# Side-chain edits in a nanobody against a Latilactobacillus head-tail connector protein

Target, the head-tail connector protein or possibly one domain of it: MADERIAEILETVKMNLRIDWKDDDGLIKHKIKRSFKYFETITGATLDFDDDSAELELLLERVRYDWNNALDDFEVNFKREIFALIMTKAVEAEPNGED

Starting nanobody (VHH): EVQLVESGGGLVQPGGSLRLSCTASGMTGRLRAMGWYRQAPGNQRELAATIFSGGTILYADSVKGRFTISRDKNTVYLQMNSLKPEDTAVYYCHLVTEDDNGDFTGYWGQGTQVTVSS

The site was largely helical. On one side, the target's Arg34, Lys37, Tyr38 and Thr41 faced the nanobody's CDR3 loop. On the other, its Glu75, Lys79 and Phe83 faced CDR2, while its Ile86, Ala90 and Val91 met the framework. Numbering runs sequentially along each chain and follows no antibody scheme.

All structures and binding effects described here were computed, and none was measured. Each design was built on, and compared with, the best one so far, called the working design.

## The CDR2 face

The first edit was L58M, at a CDR2 leucine that rested against the target's Lys79 and Phe83. The design was predicted to bind worse and was set aside. It gave no reliable model of the complex, so the contacts offered no explanation.

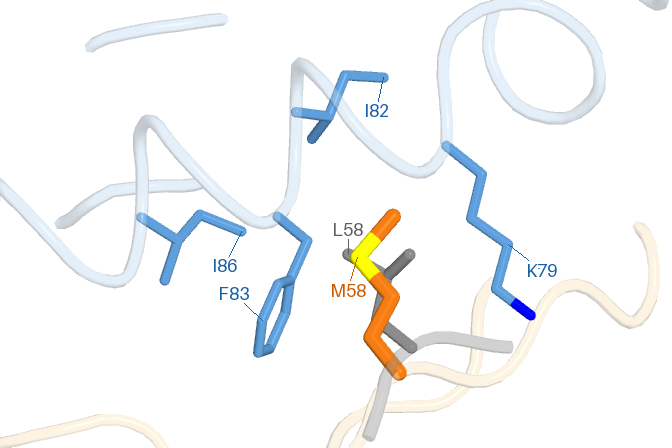
L58M near the target's Lys79, Ile82, Phe83 and Ile86, with the old side chain gray, the new one orange and target residues blue. Each close-up shows one of several predicted models, with close polar atoms joined by dashes; a bond that most other predictions lack is treated as absent in the text.

F52K replaced a CDR2 phenylalanine lying against the target's Glu75. Predicted affinity was lower, and the binding geometry was uncertain. Although lysine could in principle pair with glutamate, a flexible, charged chain may have been a poor substitute for the ring's flat, nonpolar surface.

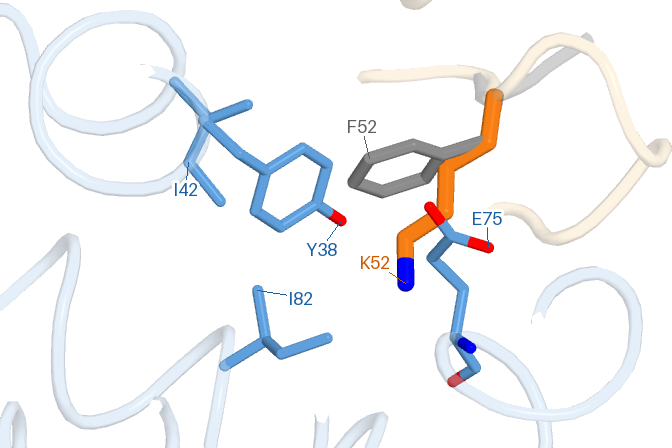
F52K laid onto the earlier design's pose, with the target's Tyr38, Ile42, Glu75 and Ile82.

## Positions across the three loops

R32V+T56V+G102W altered each CDR. The binder's Arg32 had sat near the like-charged target Arg62, its Thr56 had contacted the target's Glu75 and Lys79, and its Gly102 had grazed the target's Arg34. The result was a large predicted gain, and this became the working design.

Val32 lightly touched the target's Tyr38, Val56 added the target's Val76 to the threonine's partners, and Trp102 lay against the target's His30 and Arg34. The binder's Phe52 also reached target Ile42, and its Phe104 reached target Arg34. Relief of charge repulsion and greater burial of nonpolar surface were both plausible causes, but no edit could be credited individually.

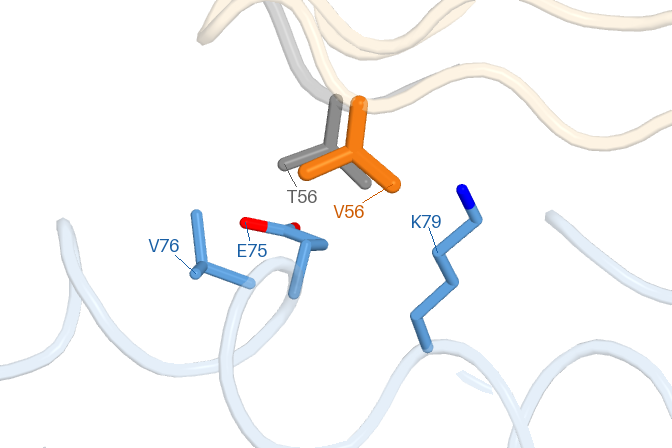
T56V with the target's Glu75, Val76 and Lys79.

T105S removed a methyl group from a CDR3 threonine that only brushed the target's Thr41. Predicted binding was essentially unchanged, and the edit was not kept. Ser105 made faint contact with the target's Thr41 and Asp99, suggesting that the methyl had contributed little.

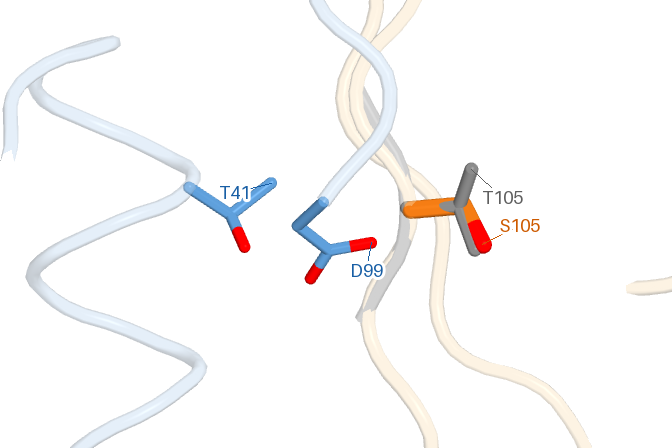
T105S with the target's Thr41 and Asp99.

In V56W+D103E+T105V, the edits fell on the valine against the target's Glu75, Val76 and Lys79, an aspartate salt-bridged to the target's Lys37, and the same peripheral threonine. This design ranked far worse and could not be placed on the target with confidence. Tryptophan may have crowded the CDR2 contact, or the longer glutamate may have misaligned the salt bridge, but the effects were not separable.

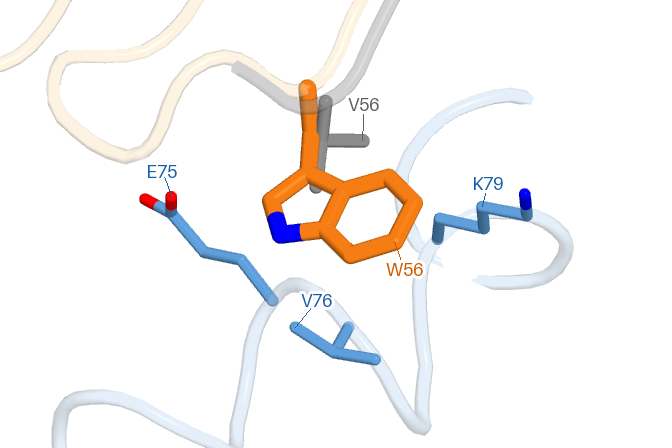
V56W with the target's Glu75, Val76 and Lys79.

## CDR3 and the helix around target Lys37

D103N exchanged the binder aspartate paired with the target's Lys37 for a neutral amide. Predicted binding was weaker. Asn103 held no persistent contact with the target. Because the two side chains are almost the same size and shape, the missing negative charge was the likely cause.

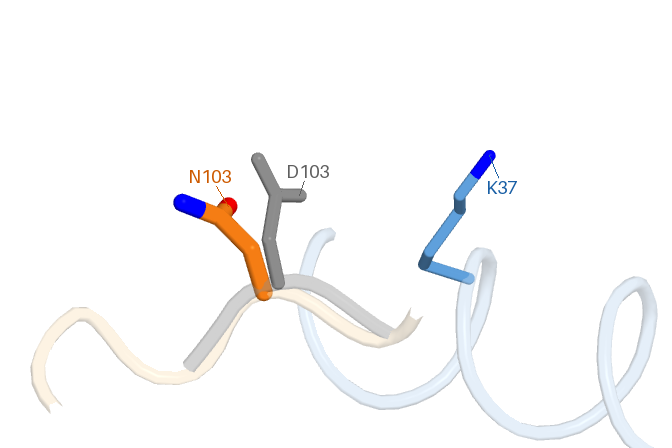
D103N with the target's Lys37.

F104W enlarged the CDR3 ring nestled among the target's Arg34, Lys37, Tyr38 and Thr41. A large predicted loss followed, with no dependable binding arrangement. A space so closely surrounded may have accommodated a phenyl ring but not the larger indole.

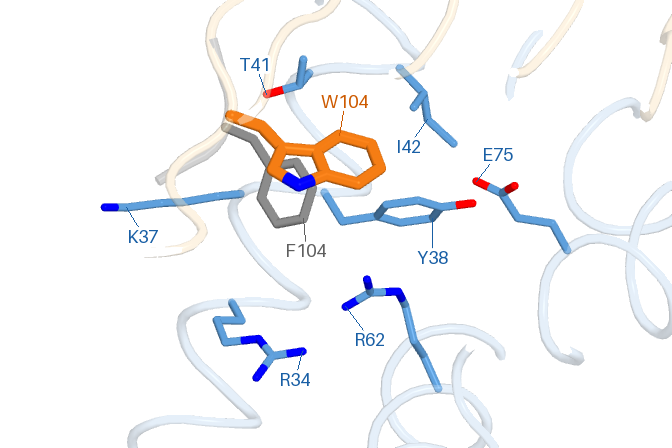
F104W with the target's Arg34, Lys37, Tyr38, Thr41, Ile42, Arg62 and Glu75.

V56E+F104W+G106S combined that substitution with edits to the valine beside the target's Glu75, Val76 and Lys79 and to a glycine skimming the target's Thr41. Predicted affinity was much lower, and the complex was again poorly defined. Glu56 might have been repelled by the target's Glu75, but F104W alone had produced a large predicted loss, so little could be inferred about the other edits.

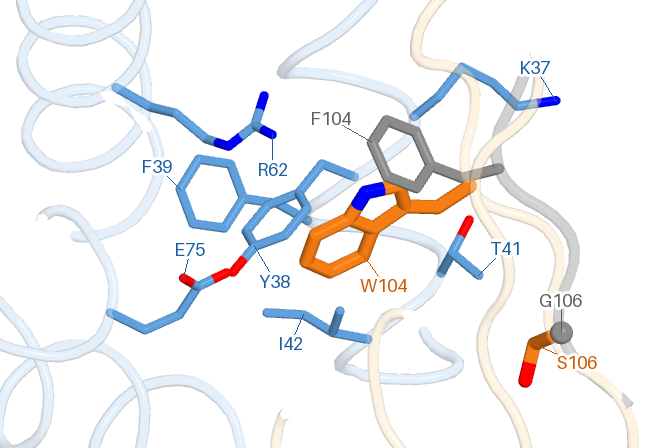
F104W and G106S laid onto the earlier design's pose, with the target's Lys37, Tyr38, Phe39, Thr41, Ile42, Arg62 and Glu75.

## Contacts around target Phe83 and Ile42

L58E introduced an acid in place of the leucine touching the target's Lys79 and Phe83. The design was predicted to bind far worse and yielded no trustworthy pose. Any attraction to the lysine was probably outweighed by the cost of stripping water from a carboxylate beside the phenylalanine.

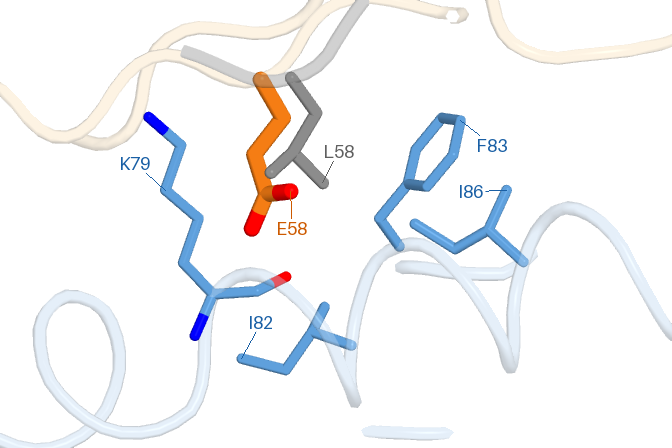
L58E with the target's Lys79, Ile82, Phe83 and Ile86.

F52Y added a hydroxyl to the binder ring that now contacted the target's Ile42 and Glu75. Predicted binding was much weaker, and the nanobody's placement was unresolved. The hydroxyl may have lacked room or a hydrogen-bond partner. Together with F52K, this suggested a position suited to a wholly nonpolar side chain.

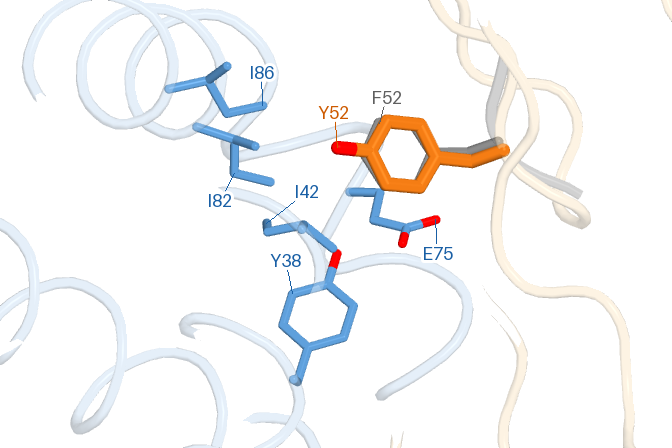
F52Y with the target's Tyr38, Ile42, Glu75, Ile82 and Ile86.

V96Y put a large aromatic residue where a CDR3 valine met the target's Thr41 and Ile42. It ranked far worse. No convincing complex emerged, perhaps because tyrosine could not fit where the short valine already reached the helix.

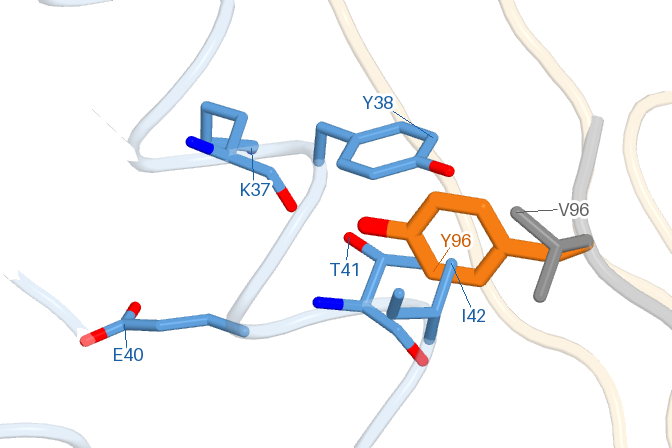
V96Y laid onto the earlier design's pose, with the target's Lys37, Tyr38, Glu40, Thr41 and Ile42.

L58V shortened the side chain spanning the target's Lys79 and Phe83. The predicted loss was large. Val58 retained Phe83 but no longer reached Lys79, while the binder's Leu47 lost target Phe83 and its Phe52 lost target Ile42. Nonpolar character alone was apparently insufficient, and the shorter chain may have loosened the neighboring contacts.

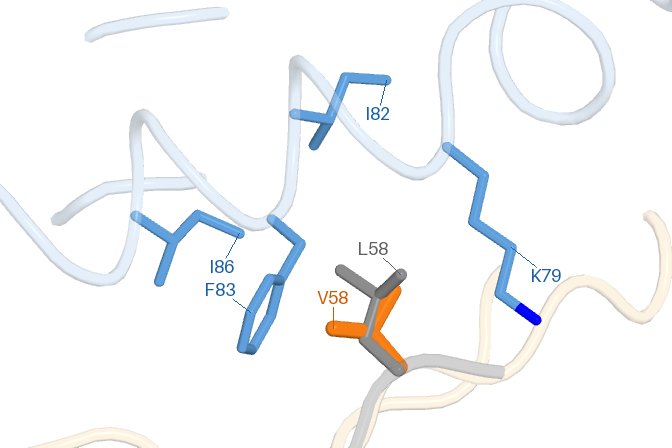
L58V with the target's Lys79, Ile82, Phe83 and Ile86.

L58D placed a short acid at the same contact with the target's Lys79 and Phe83. Predicted affinity fell sharply, and no reliable pose was obtained. Aspartate probably combined the drawbacks of limited reach and a charge against a nonpolar surface.

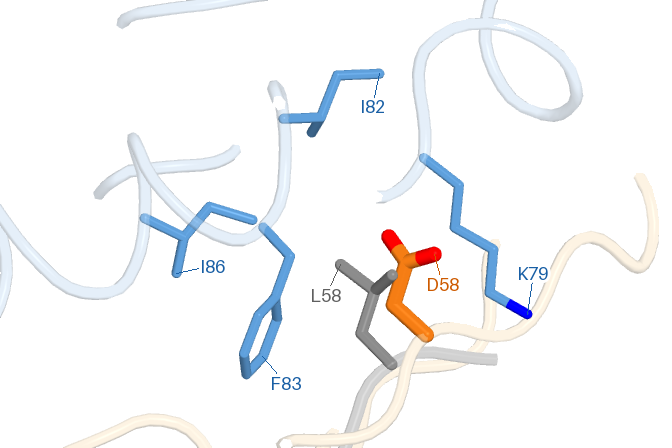
L58D with the target's Lys79, Ile82, Phe83 and Ile86.

L58M was then revisited, again replacing the leucine against the target's Lys79 and Phe83, but now with Val32, Val56 and Trp102 in the binder. It was predicted to bind better and was carried forward. Met58 kept both partners and added the target's Ile82, which its longer, flexible chain seemed able to reach. The same edit had ranked worse in the starting nanobody, so its benefit may have depended on the intervening edits holding the interface in place.

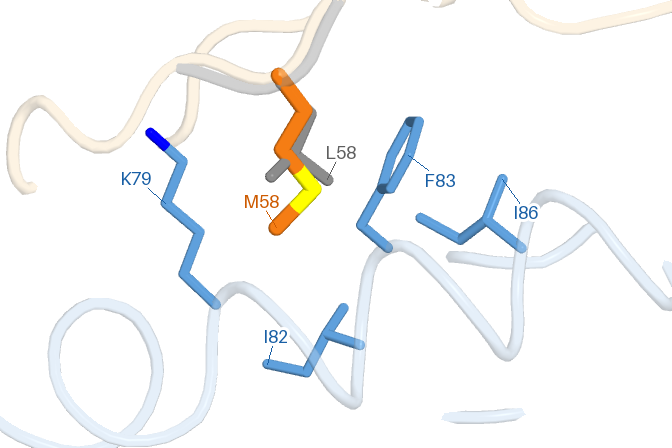
L58M with the target's Lys79, Ile82, Phe83 and Ile86.

M58I substituted a branched side chain for the methionine contacting the target's Lys79, Ile82 and Phe83. This design ranked worse, and methionine stayed. Ile58 touched the same residues. Elsewhere, the binder's Tyr37, Gln44 and Asp61 gained contacts with the target's Ile86, Ala90 and Phe83, respectively, while its Leu47 lost target Met87. These shifts did not clearly explain the result, although branching next to the backbone, shared with valine, may fit this position poorly.

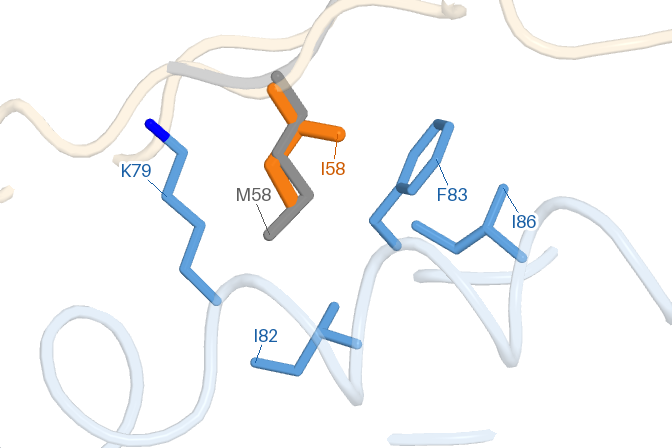
M58I with the target's Lys79, Ile82, Phe83 and Ile86.

## The end of CDR3 and nearby positions

G106L added a side chain at the binder glycine that skimmed the target's Thr41. Predicted affinity was higher, and this became the working design. Leu106 itself only grazed the target's Thr41 and Gly44, but the binder's Val32 settled against target Tyr38 and its Trp102 reached target Lys31.

In exchange, the binder's Tyr37 lost its hydrogen bond to the backbone of target Ile42, and both it and the binder's Arg45 lost target Val91. The binder's Arg30 also approached the like-charged target Arg34. The benefit was therefore probably indirect, perhaps arising from a stiffer loop or a small shift of the whole nanobody.

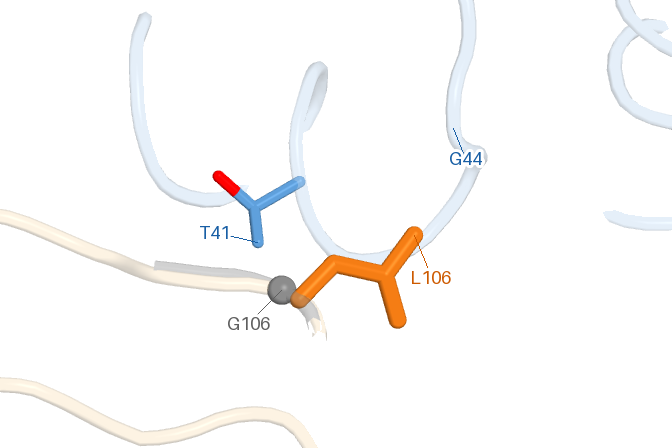
G106L with the target's Thr41 and Gly44.

Y59N+F104Y+L106V changed a CDR2 tyrosine at the fringe of the target's Phe83, the phenylalanine among the target's Arg34, Lys37, Tyr38 and Thr41, and the leucine near the target's Thr41 and Gly44. The design was predicted to bind far worse and was not retained.

Asn59 and Val106 remained marginal contacts. Tyr104 formed a hydrogen bond to the target's Arg62 but lost its Arg34, and the binder's Val32 and Trp102 gave up target Tyr38 and Lys31, respectively. The new hydrogen bond apparently did not compensate, although the predicted loss could not be assigned to any one edit.

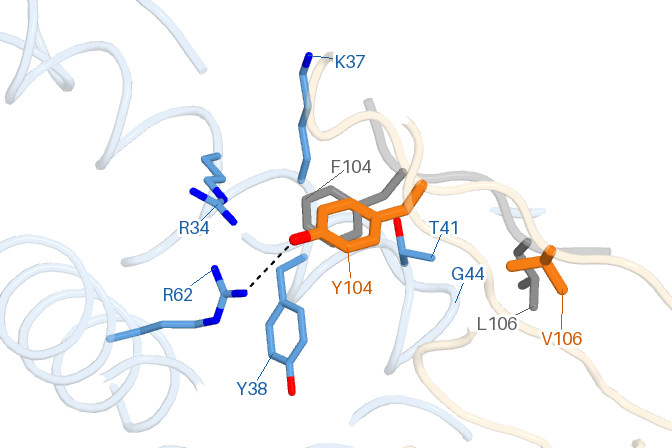
F104Y and L106V with the target's Arg34, Lys37, Tyr38, Thr41, Gly44 and Arg62.

## The resulting interface

The best design overall carried R32V+T56V+L58M+G102W+G106L. It was predicted to bind far better than the starting nanobody, and its interface was modelled with confidence.

Final nanobody: EVQLVESGGGLVQPGGSLRLSCTASGMTGRLVAMGWYRQAPGNQRELAATIFSGGVIMYADSVKGRFTISRDKNTVYLQMNSLKPEDTAVYYCHLVTEDDNWDFTLYWGQGTQVTVSS

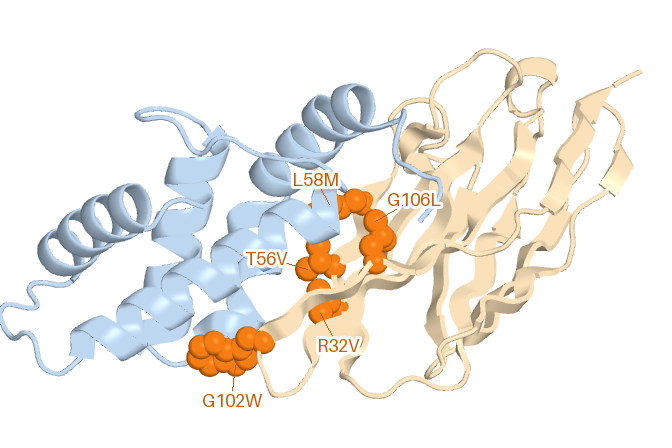
The final complex, with the target pale blue, the binder pale orange and side chains that differ from the start as orange spheres.

Against the target helix running through His30 to Ile42, the predictions favored phenylalanine at binder position 104, a compact valine at 96 and a negative charge at 103 to pair with target Lys37. The binder's Glu98 formed another salt bridge, to target Arg34, but was never varied. Leucine was preferred to glycine at 106, despite making little direct contact.

Against the target's Glu75 to Phe83 stretch, the predictions favored nonpolar side chains: phenylalanine at binder position 52 and methionine at 58, the latter only once Val32, Val56 and Trp102 were present. Those three were supported as a group. The binder's unedited Leu47, against target Phe83, Ile86 and Met87, and the backbone hydrogen bond from its Ile57 to target Lys79 also formed part of this face.

The predictions argued against acidic, short or beta-branched residues at binder position 58, lysine or tyrosine at 52, larger rings at 96 and 104, and loss of the charge at 103. Overall, they favored closely fitted nonpolar side chains on both helices, with acids placed to meet the target's Arg34 and Lys37.